Designing a minibinder for a dihydroneopterin aldolase/epimerase domain

How does a small protein hold on to a surface where oily side chains lie beside charged and polar ones? Covering the oily groups releases water and favors association, but covering a polar group has a cost unless the binder offers it a new partner. This site, built from a helix, the end of a strand and nearby loops, poses both problems at once.

The target is a dihydroneopterin aldolase/epimerase domain-containing protein from an unclassified Helicobacter, and the sequence may represent just one domain: MQSLTLIIENFELEAIIGILDFERKIPQKILLEGVFTYDYHDKDFIDYIRVKNLIKELLETKQYGLIEEALLDIIKHLKQNFNPITSISLTLKKPQITNDCIVGVKVNKTF

The starting design is a 77-residue minibinder: MSEREREIRAALREFAELVAENVGFPQPPADEGDVAELVEVYISAGEHFLARSRLKPEARRRMRRMLRELKRIQREL

Here is the predicted structure of the unmutated complex.
Amino acid sequence: MQSLTLIIENFELEAIIGILDFERKIPQKILLEGVFTYDYHDKDFIDYIRVKNLIKELLETKQYGLIEEALLDIIKHLKQNFNPITSISLTLKKPQITNDCIVGVKVNKTF
Amino acid sequence: MSEREREIRAALREFAELVAENVGFPQPPADEGDVAELVEVYISAGEHFLARSRLKPEARRRMRRMLRELKRIQREL
Repeated sequence: MQSLTLIIENFELEAIIGILDFERKIPQKILLEGVFTYDYHDKDFIDYIRVKNLIKELLETKQYGLIEEALLDIIKHLKQNFNPITSISLTLKKPQITNDCIVGVKVNKTF
Repeated sequence: MSEREREIRAALREFAELVAENVGFPQPPADEGDVAELVEVYISAGEHFLARSRLKPEARRRMRRMLRELKRIQREL
């Protein structure tokens, strides 16, 4: 059994996210990046297409408020759907909300 | 569409252009949807960007002026 890490970088989506009135009404660009450590054996790997699709579906349907809420809920669903995962580091950024910086939140979770 | 509604949507388009030119955050289309809801959303955006964005003095003055006009329109609706 080997511990391997799936890496996803520069994952761009548009989503309704944030608590401001205008954020509730129009999708904004978000940037995601994550590393997903998992137990690998018998050619049973984590399919990155399935990981991306789950993240995309949650963000497109849940219309989360706080970035913190989004990250915690996404991590819960990822662990439920990908049991071999042993840790997740996931970052969500909102590059359009200000014009002088990029703000975001990062969560690290070990199972 | 009434002449007043056309005037309001023109004000919304002008505000959306100012935001797009200076901040780059997308805006709902001024020509679609409920006018009162659009006005509310545009006011929320204007207040945020005036408080939190770096704007040239002329753009800040224009945005402040247009935000006041949108608030007058909101009271009318």

Every structure and outcome here comes from computation, so affinities are predicted rather than measured. The starting design has no reliably modelled position on the target. Each trial makes one or more swaps in the binder and is compared with the best design so far.

Q: The binder's Phe25 lies in the loop after its first helix. What does Phe25→Asp do?

A: Predicted affinity is lower. The swap trades a large oily ring for a short, negatively charged side chain. Neither version can be placed on the target with confidence, so no contact explains the difference. The starting design remains the best so far.

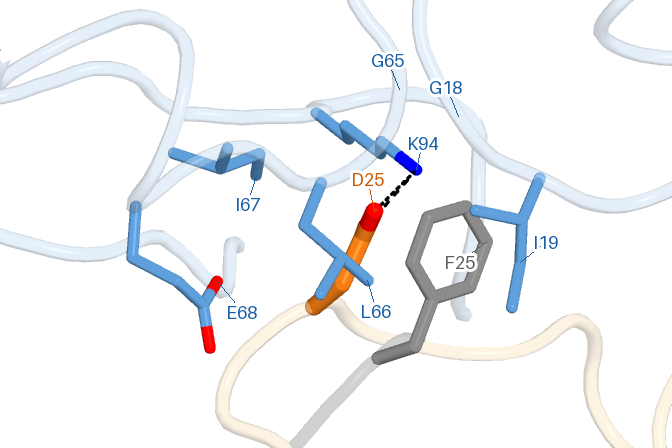
Phe25→Asp near target Ile19, Leu66, Ile67 and Lys94, with the old binder laid onto the new pose; in close-ups the old side chain is gray, the new one orange and target residues blue. Each close-up shows one of several predicted models, with close polar atoms joined by dashes; only those that persist from model to model count as bonds in the text.

Q: What about Phe25→Tyr and Pro26→Phe in that loop, together with His48→Glu in the second helix?

A: The combination is predicted to be deleterious. It adds a hydroxyl, replaces a rigid proline with an aromatic residue and puts an acid on the helix. The binding position is still uncertain, and the swaps cannot be judged separately. None is kept.

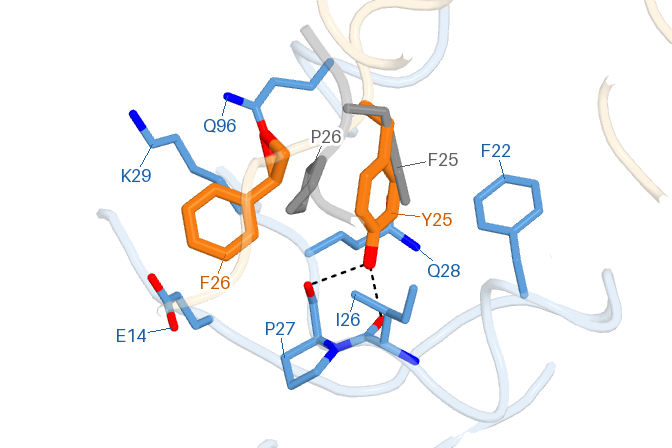
Phe25→Tyr and Pro26→Phe, with target residues including Phe22, Ile26, Gln28 and Gln96.

Q: How does His48→Phe, alone in the second helix, fare?

A: Predicted affinity is higher. The binder now takes up a defined position, with Phe48 resting against the target's Leu20, Phe22 and Ile97. All of these are hydrophobic, so the likely reason is that a nonpolar ring suits them better than histidine, whose ring nitrogens need polar partners. This becomes the best design so far.

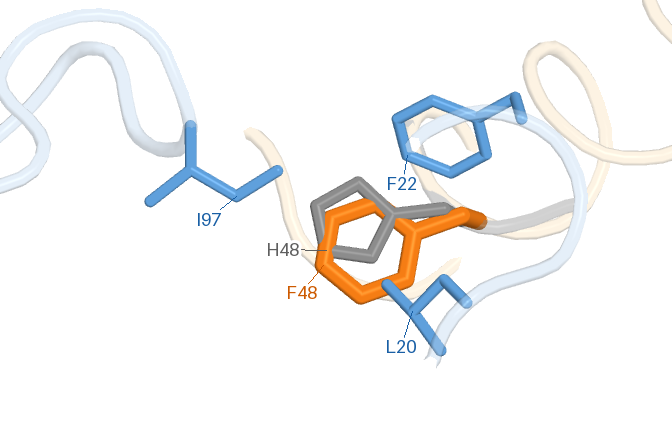
His48→Phe, with target Leu20, Phe22 and Ile97.

Q: What follows from Val23→Ala, at the end of the first helix, combined with Phe48→His?

A: The pair lowers predicted affinity. Val23 only grazes the target's Gln96 and Asn99, whereas Phe48 sits against the hydrophobic cluster, and after the swaps the model no longer settles on a placement. The starting design, with His48, has the same difficulty, so losing the phenylalanine is probably explanation enough. The effect of Ala23 is unknown, and Val23 and Phe48 stay.

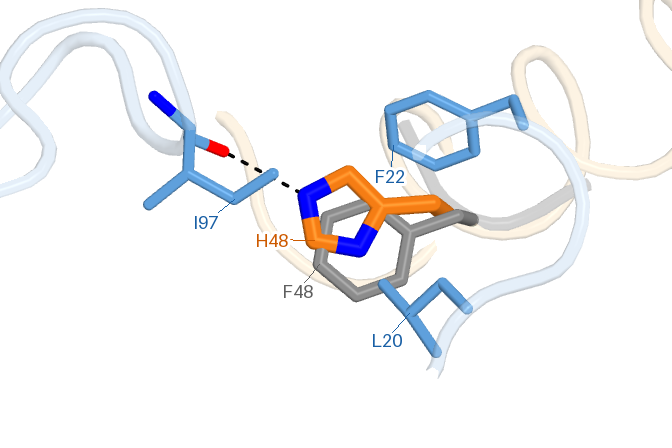
Phe48→His, with target Leu20, Phe22 and Ile97.

Q: Suppose the loop takes Pro26→Ser and Pro28→Leu while the second helix takes Glu40→Arg. What happens?

A: Together they are predicted to be beneficial. Both prolines lie against the target's Ile26 beforehand. Afterwards, Ser26 hydrogen bonds to the target's Gln96, and Leu28 only brushes Ile26. Glu40 has no consistent partner, but Arg40 forms a salt bridge with the target's Asp21, though it also comes near the positive charge of Lys25.

Neighboring binder residues adjust too. Gln27 hydrogen bonds to the target's Glu14, Pro29 meets Ile26 and Ser44 meets Asp21, while Phe25 loses touch with Ile97. The new polar pairings plausibly outweigh the losses, but no single swap can claim the gain. All three are carried forward.

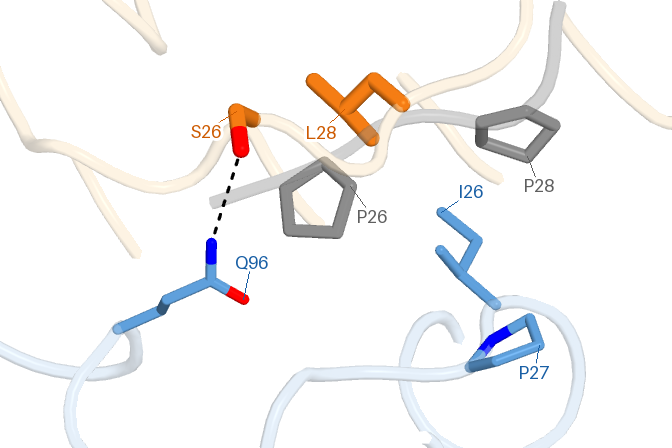
Pro26→Ser and Pro28→Leu, with target Ile26, Pro27 and Gln96.

Q: What is the effect of Ser44→Gly and Ala45→Gly, side by side in the second helix?

A: Predicted affinity is much lower. Ser44 rests against the target's Asp21 and hydrogen bonds to the backbone of its Phe22, while Ala45 touches Phe22. With glycines, no trustworthy complex emerges. Removing both side chains takes away close contacts, and consecutive glycines may also loosen the helix. The swaps are dropped.

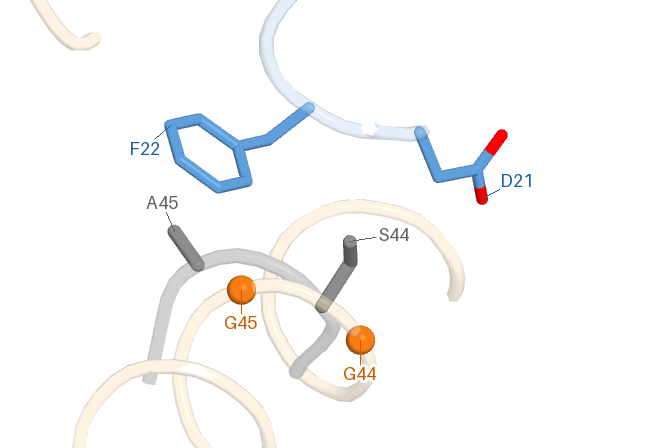
Ser44→Gly and Ala45→Gly, with target Asp21 and Phe22.

Q: Back in the loop, how does Gln27→Phe turn out?

A: It is predicted to be deleterious. The hydrogen bond to the target's Glu14 gives way to a ring lying on Ile26. The binder's Phe49 gains contact with Ile97, but Pro29 leaves Ile26 and Ser44 loses its hydrogen bond to the target's backbone. A rigid ring may be hard to fit here without shifting other parts of the interface. Gln27 stays for this round.

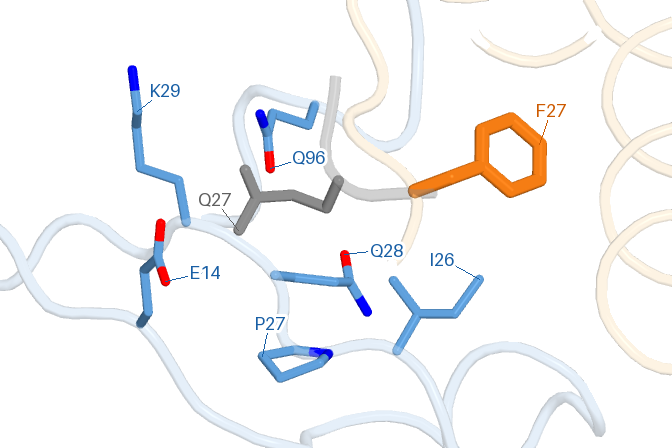
Gln27→Phe, with target residues including Glu14, Ile26 and Gln96.

Q: And Ala45→Ile, in the second helix?

A: Predicted affinity falls sharply. Isoleucine touches the target's Phe22 just as alanine does, but the surroundings suffer. The binder's Phe25 comes away from Phe22, Ser26 loses its hydrogen bond to Gln96, and Ser44 no longer rests on Asp21. A new hydrogen bond from Gln27 to Gln96 does not compensate. The branched side chain probably needs more room than this spot offers, so Ala45 is retained.

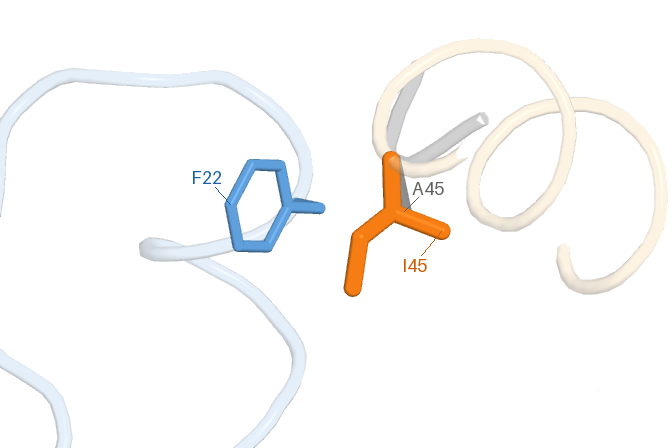
Ala45→Ile, with target Phe22.

Q: What does Gln27→Met do in the loop?

A: This swap raises predicted affinity. Like phenylalanine, methionine gives up the hydrogen bond to the target's Glu14 and lies on Ile26, and Pro29 again loses its contact there. This time, however, the binder's Ser44 gains a hydrogen bond to Asp21. Since the two nonpolar replacements have opposite outcomes, oiliness alone cannot be the reason; methionine's slim, flexible chain may simply be easier to accommodate. Met27 joins the best design so far.

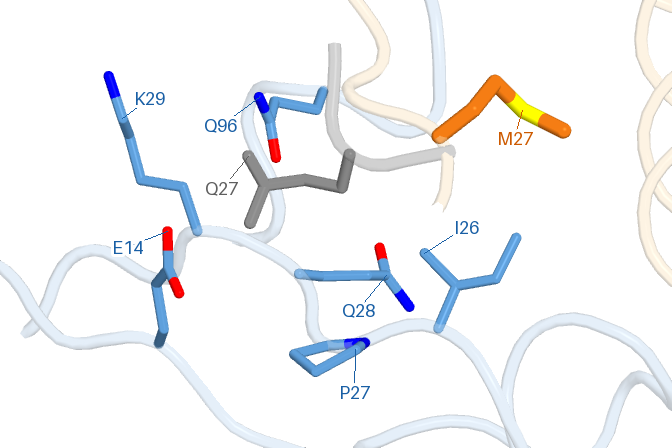
Gln27→Met, with target residues including Glu14, Ile26 and Gln96.

Q: How does the design respond to Val41→Leu in the second helix and Ser53→Ala in the loop beyond it?

A: The pair is predicted to be beneficial. Val41 touches the target's Phe22, Lys25 and Ile26, whereas Leu41 lies only against Lys25, whose long carbon chain can partner a nonpolar group. Position 53 just skims the target's Asn99 either way.

Elsewhere in the binder, Phe49 moves from the target's Phe22 to Ile97, Arg54 settles against Asp100, and Met27 leaves Ile26. Arg40 is also no longer close to Lys25, which may relieve repulsion. The gain could come from this overall reseating, and it cannot be assigned to either swap. Both are kept.

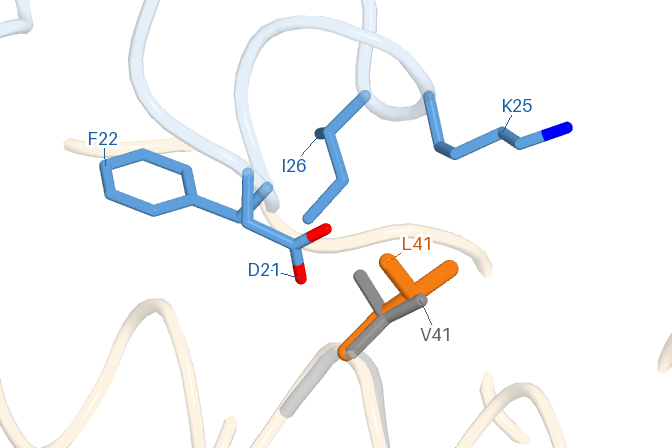
Val41→Leu, with target Asp21, Phe22, Lys25 and Ile26.

Q: What comes of Ser44→Phe and Ala45→Leu in the second helix, along with Ala53→Val in the following loop?

A: Predicted affinity is far lower. Ser44's hydrogen bond to the target's Asp21, Ala45's contact with Phe22 and Ala53's light touch on Asn99 give way to a complex that cannot be modelled confidently. All three side chains grow, and crowding at 44 and 45 is a reasonable suspicion, given the result with Ile45. The set is discarded.

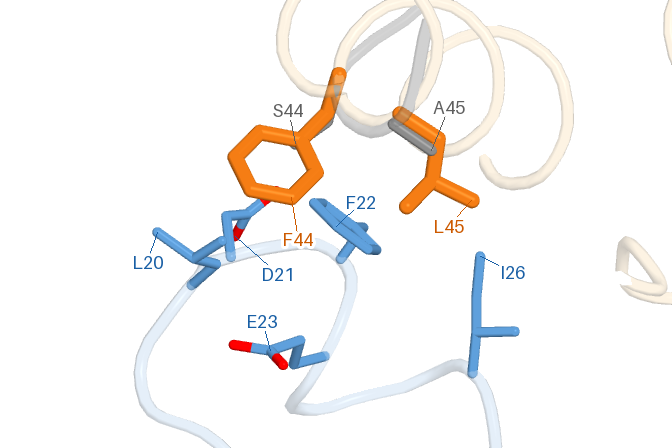
Ser44→Phe and Ala45→Leu, with the variant laid onto the earlier design's pose and target residues including Leu20, Asp21 and Phe22.

Q: What about Ser44→Tyr by itself?

A: It is predicted to be strongly deleterious. Serine hydrogen bonds to the target's Asp21, while the tyrosine variant has no dependable placement. Tyrosine also carries a hydroxyl, but at the far end of a bulky ring. This position seems to need a polar group held close to the helix, and Ser44 stays.

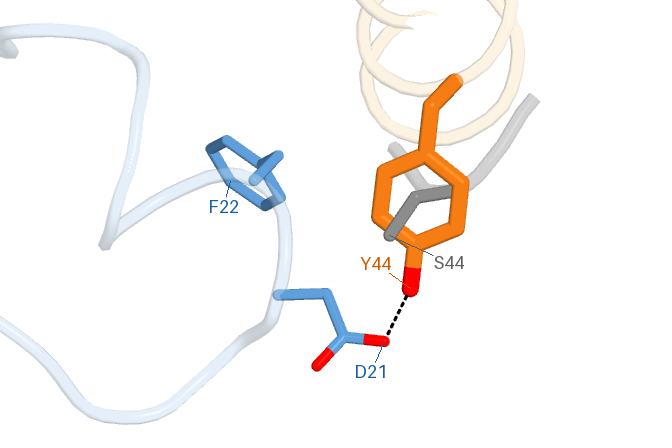
Ser44→Tyr, with target Asp21 and Phe22.

Q: What happens with Phe25→Pro in the loop, plus Arg40→Leu and Phe48→Tyr in the second helix?

A: The three bring a large drop in predicted affinity. Phe25 nestles among the target's Phe22, Ile26, Gln28 and Gln96, Arg40 pairs with Asp21, and Phe48 covers Leu20, Phe22 and Ile97. The variant loses a ring and a charge, adds a hydroxyl at a hydrophobic patch, and has no clear binding position. Any of these swaps could be responsible, and none is adopted.

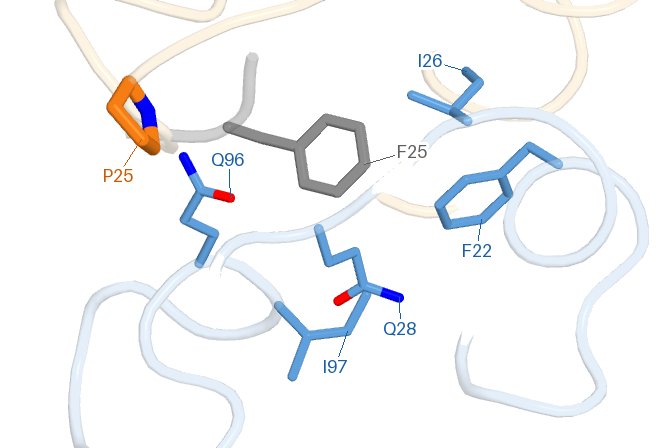
Phe25→Pro, with the variant laid onto the earlier design's pose and target Phe22, Ile26, Gln28, Gln96 and Ile97.

Q: How does Leu28→Ile, an exchange of isomers in the loop, compare?

A: Predicted affinity is lower. Both side chains lie against the target's Ile26, and the only contact lost is the distant one between the binder's Arg54 and the target's Asp100. Branching nearer the backbone may alter the loop's shape, but the local contacts do not explain the result. Leu28 is retained.

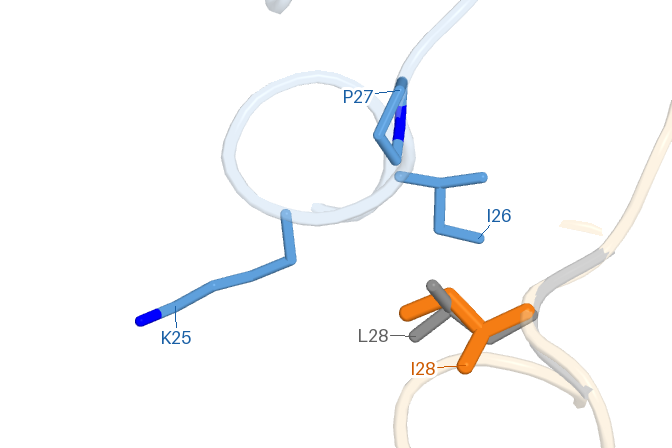
Leu28→Ile, with target Lys25, Ile26 and Pro27.

Q: What does Gly24→Gln do, just where the first helix turns into the loop?

A: The swap is predicted to be highly deleterious. The backbone hydrogen bond to the target's Gln96 survives, and the binder's Phe49 loses contact with Ile97, which seems too little for so large an effect. Glycine can adopt backbone angles that strain other residues, and this turn may depend on them. Gly24 stays.

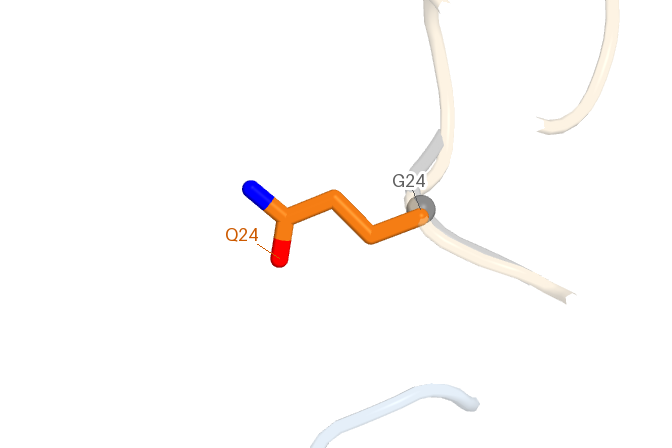
Gly24→Gln, with no target residue close enough to be drawn.

Q: In the loop after the second helix, what is the effect of Arg54→Lys?

A: It is predicted to be neutral. Both residues hydrogen bond through their backbone to the target's Asn99 and lie against Asp100. A backbone bond needs no particular side chain, and both side chains are long and positive, which probably makes them interchangeable here. With no clear gain, Arg54 is kept.

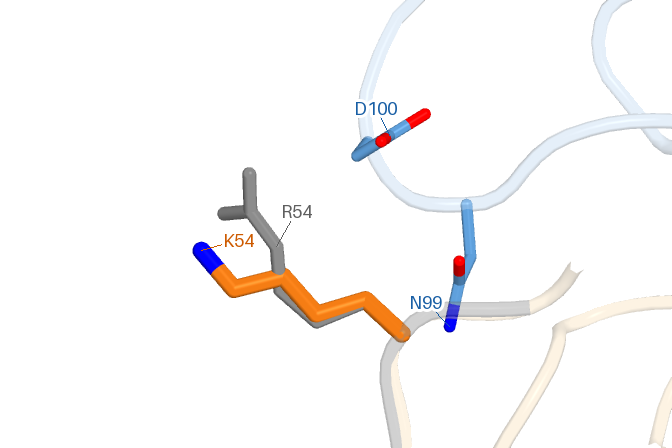
Arg54→Lys, with target Asn99 and Asp100.

Q: How does the loop take Phe25→Asn?

A: Predicted affinity is much lower. The ring's contacts with the target's Phe22, Ile26, Gln28 and Gln96 give way to an uncertain binding position. Asparagine could in principle pair with the glutamines, but it is probably too small and polar to cover the hydrophobic residues beside them. This single swap isolates the value of Phe25, which stays.

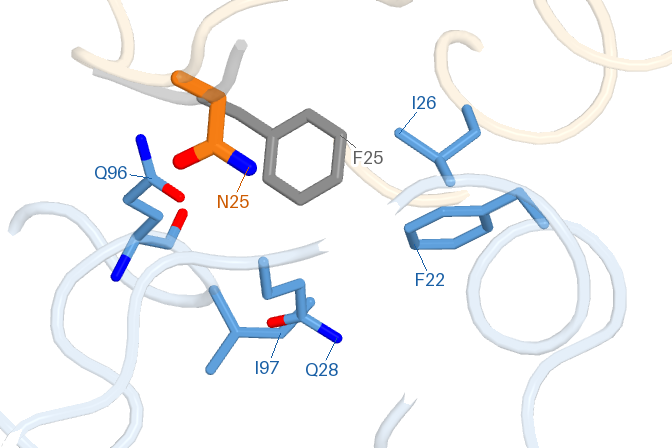
Phe25→Asn, with the variant laid onto the earlier design's pose and target Phe22, Ile26, Gln28, Gln96 and Ile97.

Q: What results from Phe25→Tyr, Leu28→Tyr and Arg54→Ser, all in loops?

A: They are predicted to be strongly deleterious together. Beforehand, Phe25 fills its niche by the target's Phe22, Leu28 rests on Ile26, and Arg54 meets Asn99 and Asp100. Afterwards, the binder cannot be reliably positioned. An added hydroxyl at 25, extra bulk at 28 or a shorter chain at 54 could each contribute. All three swaps are set aside.

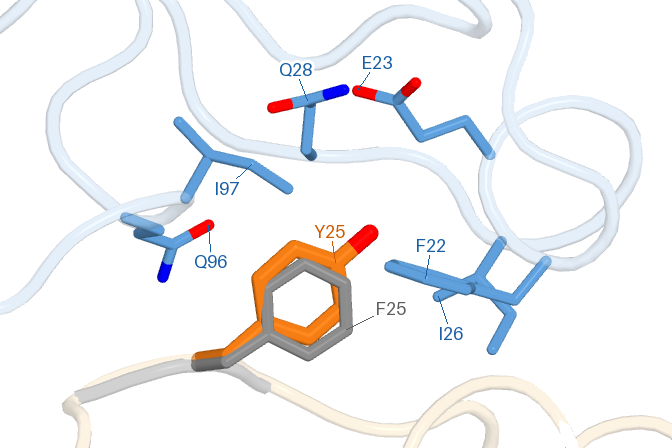
Phe25→Tyr, with target residues including Phe22, Ile26, Gln28 and Gln96.

The best design overall carries Pro26→Ser, Gln27→Met, Pro28→Leu, Glu40→Arg, Val41→Leu, His48→Phe and Ser53→Ala. Its predicted affinity is far higher than that of the start, and its interface is modelled with confidence.

Its sequence is: MSEREREIRAALREFAELVAENVGFSMLPADEGDVAELVRLYISAGEFFLARARLKPEARRRMRRMLRELKRIQREL

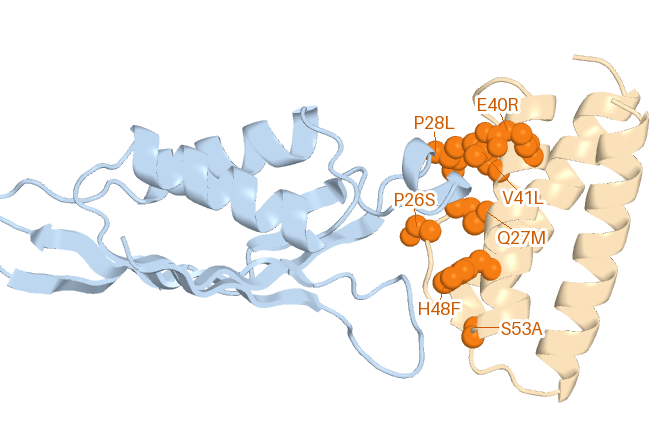
The whole final complex, with the target pale blue, the binder pale orange and the side chains that differ from the start as orange spheres.

What, then, does this target want from a binder? The predictions favor nonpolar rings on either side of its Phe22: the binder's Phe48 against the cluster with Leu20 and Ile97, and Phe25 in the niche with Ile26, Gln28 and Gln96. The binder's Phe49 adds cover on Ile97, Leu28 on Ile26 and Leu41 on Lys25. Small residues are favored where the second helix comes close, with Ser44 bonding to the target's Asp21 and Ala45 touching its Phe22.

Around this core, the favored design pairs Arg40 with the target's Asp21 and Ser26 with Gln96, though both arrive in a combined trial. Backbone hydrogen bonds run from the binder's Asn22 and Arg54 to Asn99, and from Gly24 to Gln96. Position 54 accepts arginine or lysine, and position 27 does better with methionine than with glutamine or phenylalanine, although it ends without a steady contact. The predictions argue against polar replacements for Phe25 or Phe48, bulky residues or a pair of glycines at 44 and 45, isoleucine at 28, and glutamine in place of the glycine at 24.